Designing a minibinder for a putative SegE-like GIY-YIG endonuclease

The target is a putative SegE-like GIY-YIG endonuclease from Enterobacteriaceae, possibly one domain of a larger protein.

Target sequence: MVDWLYSPDWSEDDITCGRYAGFVYVFFFPDTEEKYIGVKQIYKGIKDAKKIKESSIENGWREYKTSSKRVQDMIDSGMNYTRTILWAFPTMTEANYAEAMLIMIHSLDYNILNMAMMSKCRLPKGEQQRKMRGIIQTIEGWLN

The starting design, a 94-residue helical minibinder: GDDDDDDDEEDERIMARLRPLLNAEFEKLIAKYGFEKAAEVLLVALDRLAGIPPSDDPEEMFDRYLAAYRRYAGPMSPENEARFREFVLAYYRQ

The site centers on the target's largely helical stretch from Thr91 to Asp109, which faces the binder's first two helices. All structures and binding effects described here are computed, not measured in a laboratory. Mutations always refer to the binder, and each round builds on the best design so far, called the working design.

Round 1. In R19I/L29F/K32F, three positions in helix 1 change. Leu29 packs against target Met104, while Arg19 and Lys32 graze target Tyr97 and Asp109, respectively. Predicted binding falls far behind that of the starting design. The variant has no reliable pose, so its contacts are unknown. The phenylalanines may crowd the interface, but no single mutation can be blamed.

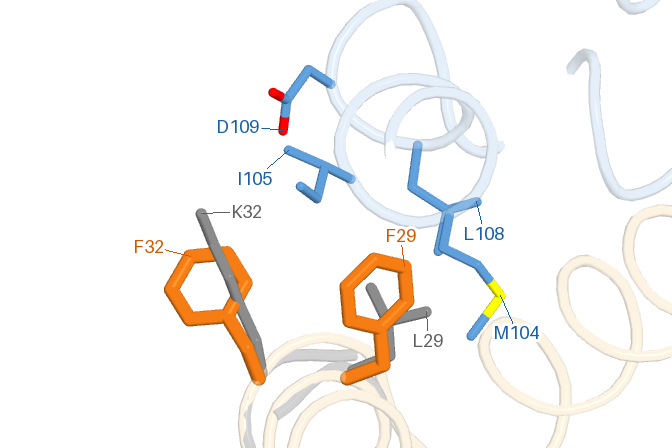
L29F and K32F overlaid near Met104, Leu108 and Asp109, with old side chains gray, new ones orange and target residues blue. In every panel, a dashed line is a polar contact in that particular model; the text counts only contacts that most of the models share.

Round 2. L18R/Y33M/Y91E replaces Leu18, which lies against target Tyr97, and Tyr33, which packs on target Leu108 and hydrogen-bonds to Asp109. Binder Tyr91 has no lasting target contact. The variant's modelled grip is much looser, and no dependable pose emerges. Putting a charge into the nonpolar contact at position 18 is one plausible cause.

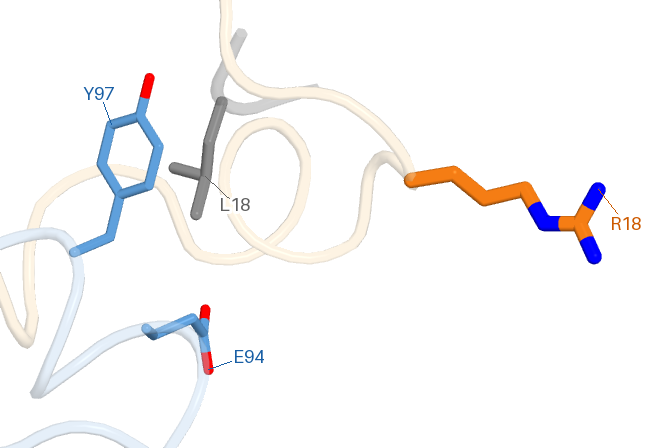
L18R overlaid beside target Glu94 and Tyr97.

Round 3. L22M/F62Y alters Leu22, which packs against target Tyr97 and Met101, and Phe62, which lies off the interface in helix 3. With these mutations, the complex is expected to be more stable, and both are carried forward. The pose shifts, and Met22 keeps the old contacts while also reaching target Met104. Its longer, flexible side chain may suit this methionine-rich surface, although Tyr62 could help indirectly.

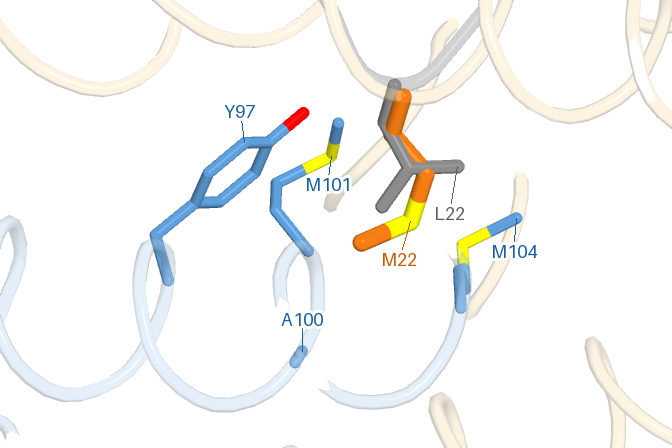
L22M with target Tyr97, Ala100, Met101 and Met104.

Round 4. N23A/K28R changes helix 1 residues that have no steady target contact. Predicted binding surpasses that of the working design, and both mutations stay. In a shifted pose, Arg28 brushes target Ile105, Met117, Met118 and Lys120. Binder Arg17 gains a backbone hydrogen bond with target Gln129, while binder Val41 leaves target Met115. Arginine's reach may help, as may alanine's preference for helices.

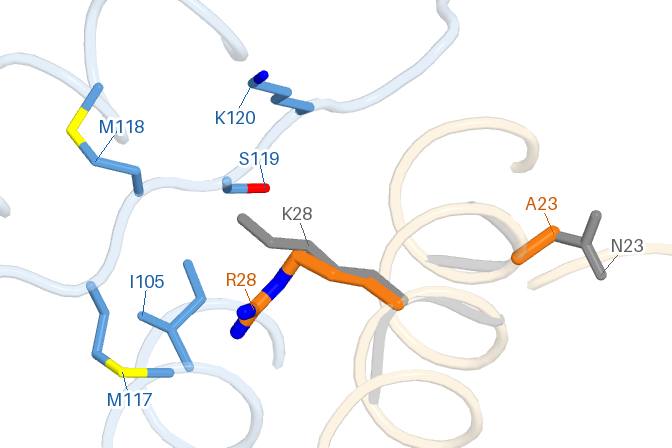
An overlay of N23A/K28R with target Ile105, Met117, Met118 and Lys120.

Round 5. D11E/P20A affects Asp11, which hydrogen-bonds to target Thr93, and Pro20, which now rests on target Gln129. The computed grip is far looser than before. The binder adopts a different pose, with Glu11 against target Lys120 and Ala20 out of contact. The longer acid may miss Thr93, or removing the proline may reshape helix 1.

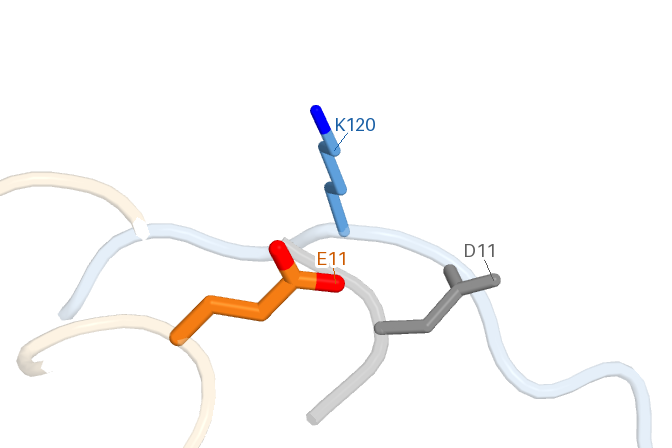
An overlay of D11E with target Lys120.

Round 6. D7G/R48G removes two charged side chains. Asp7 forms a salt bridge with target Lys51. Arg48, in helix 2, forms one with target Glu99, packs on Ile103 and hydrogen-bonds to the Ile37 backbone. The complex is predicted to be about as stable as before, and the working design stands. Neither glycine contacts the target, and the shifted binder also lets go of target Gln129 and Met132. These exposed salt bridges may be worth little once the cost of shedding water is paid.

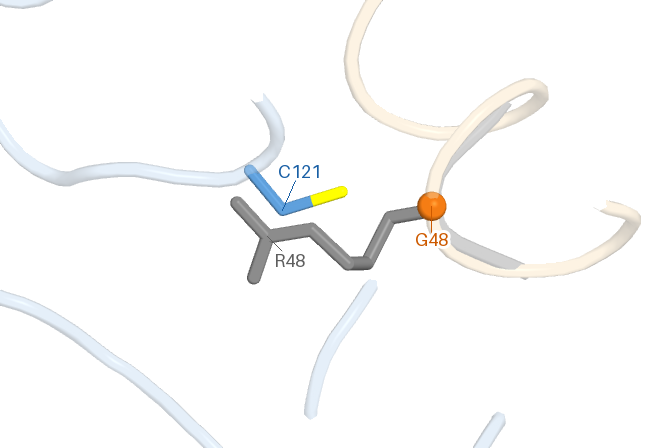
An overlay of R48G with target Cys121.

Round 7. M22L/R28K restores two starting residues. Met22 currently packs on target Tyr97 and Met104, and Arg28 lightly touches the area around Ile105. Predicted binding trails that of the working design. Leu22 contacts Tyr97 and Met101, Lys28 makes no steady contact, and the binder shifts off target Gln129 and Met132. Because Ala23 and Tyr62 remain, this suggests that Met22, Arg28 or both contributed to the earlier gains.

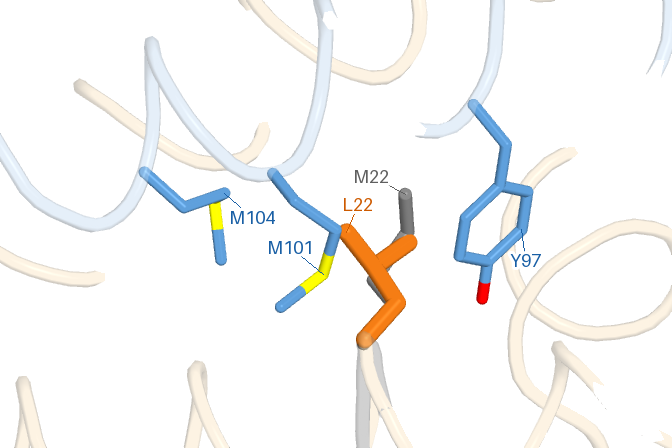
An overlay of M22L with target Tyr97, Met101 and Met104.

Round 8. M15L/R48L/E60V replaces Met15, which packs on target Thr93 and Tyr97, Arg48 with its salt bridge to target Glu99, and Glu60, which is off the interface. The modelled grip is tighter, and all three mutations join the working design. Leu15 keeps the same partners, and Leu48 packs on target Glu99 and Ala100. As the pose shifts away from Gln129 and Met132, binder Asp3 pairs with target Lys51, Ile14 reaches target Glu94, and Leu21 meets target Trp142. Leu48 may extend the nonpolar core, but its share of the gain is unknown.

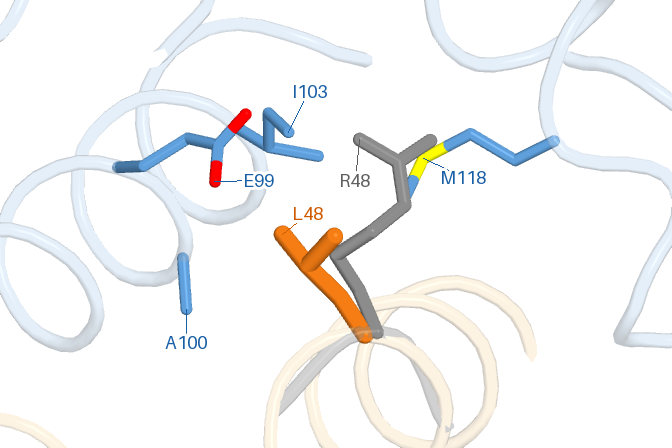
An overlay of R48L with target Glu99, Ala100, Ile103 and Met118.

Round 9. E25W/L48E changes Glu25, which lies across target Met101, Met104 and Ile105, and Leu48, next to target Glu99 and Ala100. The resulting complex is expected to be far less stable, and it cannot be placed with confidence. Tryptophan may be too bulky at position 25, and Glu48 would bring a like charge up to Glu99.

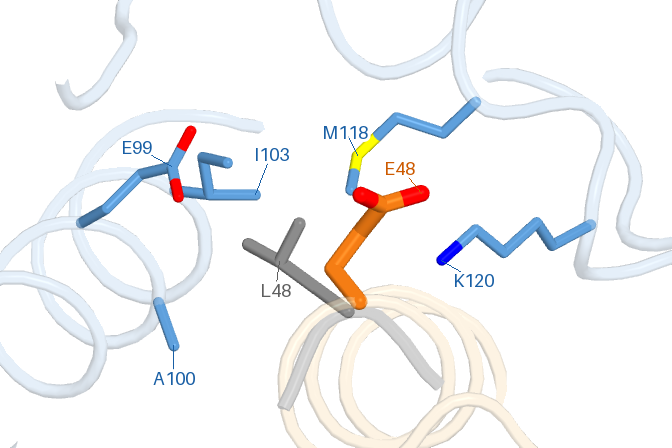
L48E overlaid near target Glu99, Ala100 and Ile103.

Round 10. R19T/Y33A shortens Arg19, at the edge of target Tyr97, and Tyr33, which contacts target Leu108 and Asp109. Predicted binding resembles that of the working design, which is retained. Thr19 still grazes Tyr97, and Ala33 touches Leu108 without the hydrogen bond to Asp109. A shift brings binder Lys32 and Lys37 onto Leu108, perhaps compensating for the missing ring, while Leu21 leaves target Trp142.

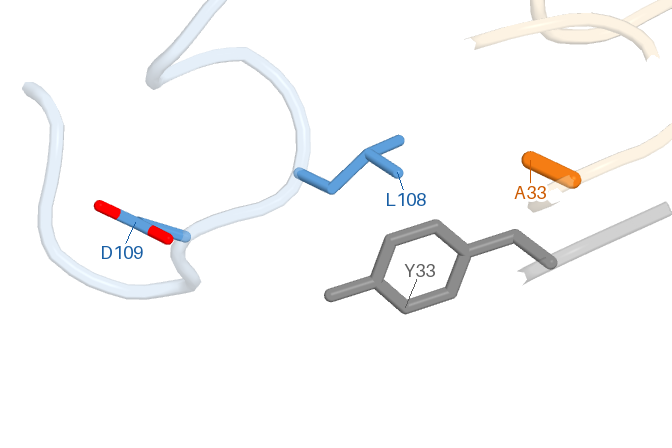
Y33A with target Leu108 and Asp109.

Round 11. I14M/L48I alters Ile14, which packs on target Thr91, Thr93 and Glu94, and Leu48, on target Glu99 and Ala100. The computed grip is much looser. Met14 loses Thr93, Ile48 moves to target Ile103, and the binder's contacts with Lys51 (from Asp3) and Trp142 disappear. A compact, branched side chain may fit position 14 better, though this round cannot separate the two mutations.

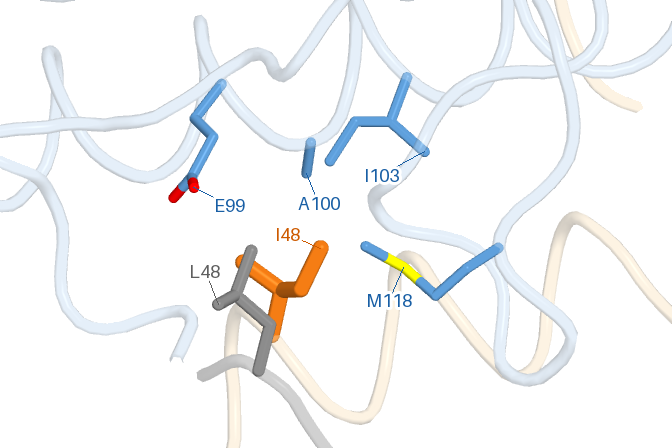
L48I with target Glu99, Ala100, Ile103 and Met118.

Round 12. E25Y/G51Q replaces Glu25, over target Met101, Met104 and Ile105, and the binder's loop residue Gly51, which has no steady contact. The complex is predicted to be far less stable and lacks a trustworthy pose. As in round 9, an aromatic ring at position 25 may not fit, but the loop could also need its glycine.

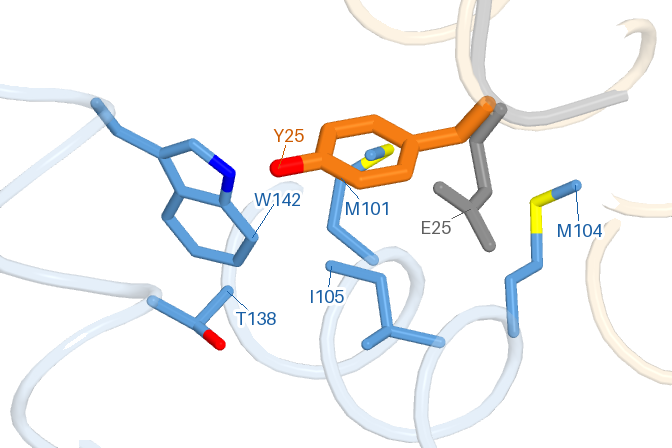
E25Y overlaid near target Met101, Met104, Ile105 and Trp142.

Round 13. L18R/L49I changes Leu18, against target Glu94 and Tyr97, and Leu49, against target Asn96 and Ala100. Predicted binding falls far short of the working design's, with no reliable pose. Arg18 has now accompanied a large loss with different partner mutations, suggesting that nearby Glu94 does not make up for disturbed packing on Tyr97.

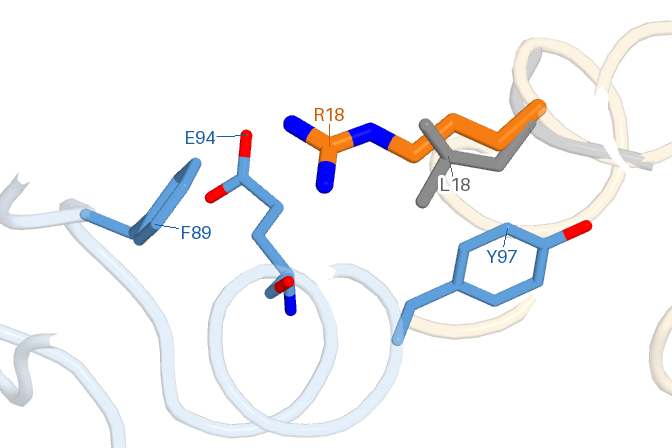
L18R overlaid near target Phe89, Glu94 and Tyr97.

Round 14. L48I/Y91M revisits Leu48, on target Glu99 and Ala100, along with Tyr91, off the interface in helix 4. The modelled grip is about the same, so the working design stays. Ile48 again packs on target Ile103, and the salt bridge from Asp3 to target Lys51 is lost. Both changes seem tolerable, which points to I14M as the likelier problem in round 11.

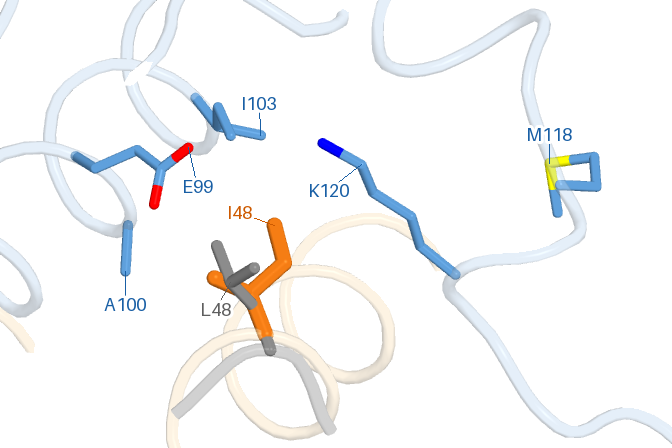
L48I with target Glu99, Ala100, Ile103 and Lys120.

Round 15. L18V/R19F/Y92F alters Leu18, on target Glu94 and Tyr97, Arg19, which skims Tyr97, and Tyr92, which has no lasting contact. The complex is expected to be much less stable, and its pose is uncertain. Valine may be too short to fill leucine's place, although Phe19 could also crowd Tyr97.

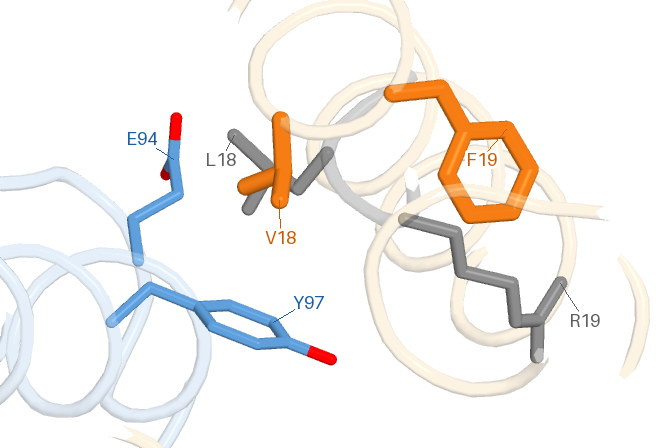
L18V/R19F beside target Glu94 and Tyr97.

Round 16. M22L/D47N changes Met22, which spans target Tyr97, Met101 and Met104, and Asp47, which has no steady target contact. Predicted binding lags far behind that of the working design. Leu22 keeps the same partners, so its contacts do not explain the loss. The pose shifts: binder Leu49 gains Tyr97, but Asp3, Ile14 and Leu48 lose target Lys51, Glu94 and Glu99, respectively. Together with round 7, this favors methionine at position 22, though Asn47 may share the blame.

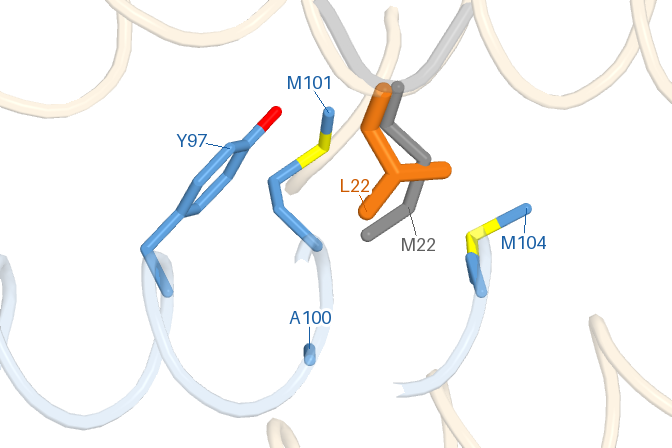
M22L with target Tyr97, Ala100, Met101 and Met104.

Round 17. D3E/L18M lengthens Asp3, paired with target Lys51, and Leu18, packed on target Glu94 and Tyr97. The computed grip is looser than before. Both new residues keep those contacts, but the pose shifts and Leu21 leaves target Trp142. That contact was also lost without penalty in round 10, so the cause is unclear. Methionine may simply fit less snugly at position 18.

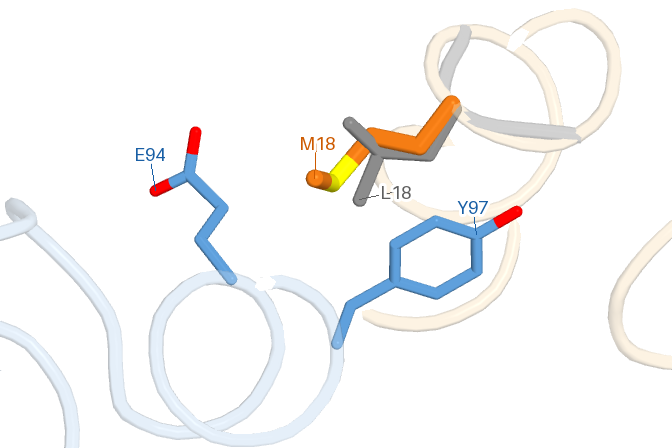
An overlay of L18M with target Glu94 and Tyr97.

Round 18. Y33N/L48N puts asparagine in place of Tyr33, at target Leu108 and Asp109, and Leu48, at target Glu99 and Ala100. The complex is predicted to be far less stable. In a shifted pose, Asn33 touches Leu108 without bonding to Asp109, Asn48 hydrogen-bonds to Glu99 and packs on Ile103, and Asp3 loses target Lys51. Alanine at 33 and glycine at 48 were tolerated earlier, so the cost may come from partly burying polar amides rather than from losing bulk.

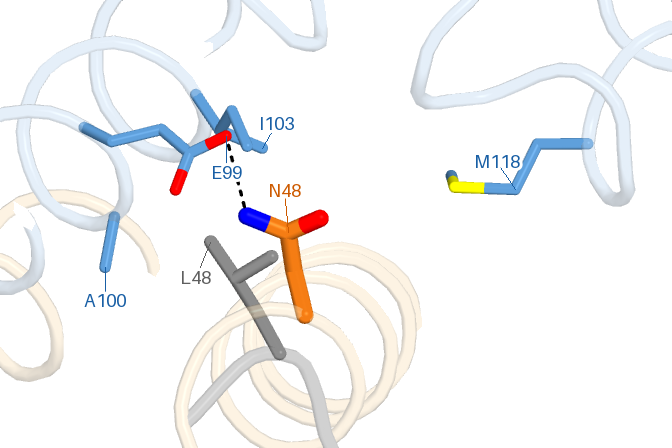
L48N with target Glu99, Ala100, Ile103 and Met118.

The best design overall is that of round 8, which carries M15L/L22M/N23A/K28R/R48L/E60V/F62Y. Its interface is modelled with confidence, and it is predicted to bind far better than the starting design.

Final sequence: GDDDDDDDEEDERILARLRPLMAAEFERLIAKYGFEKAAEVLLVALDLLAGIPPSDDPEVMYDRYLAAYRRYAGPMSPENEARFREFVLAYYRQ

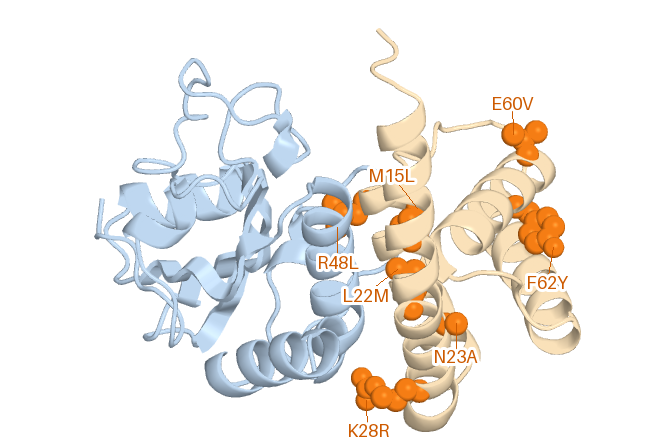
The whole final complex, with the target pale blue, the binder pale orange and side chains that differ from the start shown as orange spheres.

The predictions favor a binder that covers target Tyr97, Met101 and Met104 with medium-sized nonpolar side chains. Binder Leu15, Leu18 and Met22 surround Tyr97, which also hydrogen-bonds to the binder backbone, while Val41, Leu42 and Ala45 close over Met104. Leucine at 18, methionine at 22 and isoleucine at 14 look the most worth keeping, though every mutation was tested alongside others. Near target Ala100, the predictions favor Leu49 and either leucine or isoleucine at 48.

At the rim, they support keeping Asp11 by target Thr93 and Arg28, which bonds to the target's Ile105 backbone in the final model. The salt bridges to Lys51 and Glu99 and the hydrogen bond from Tyr33 to Asp109 each appear dispensable. The predictions argue against arginine or valine at 18, aromatic rings at 25, glutamate at 48, and asparagine at 33 and 48 together.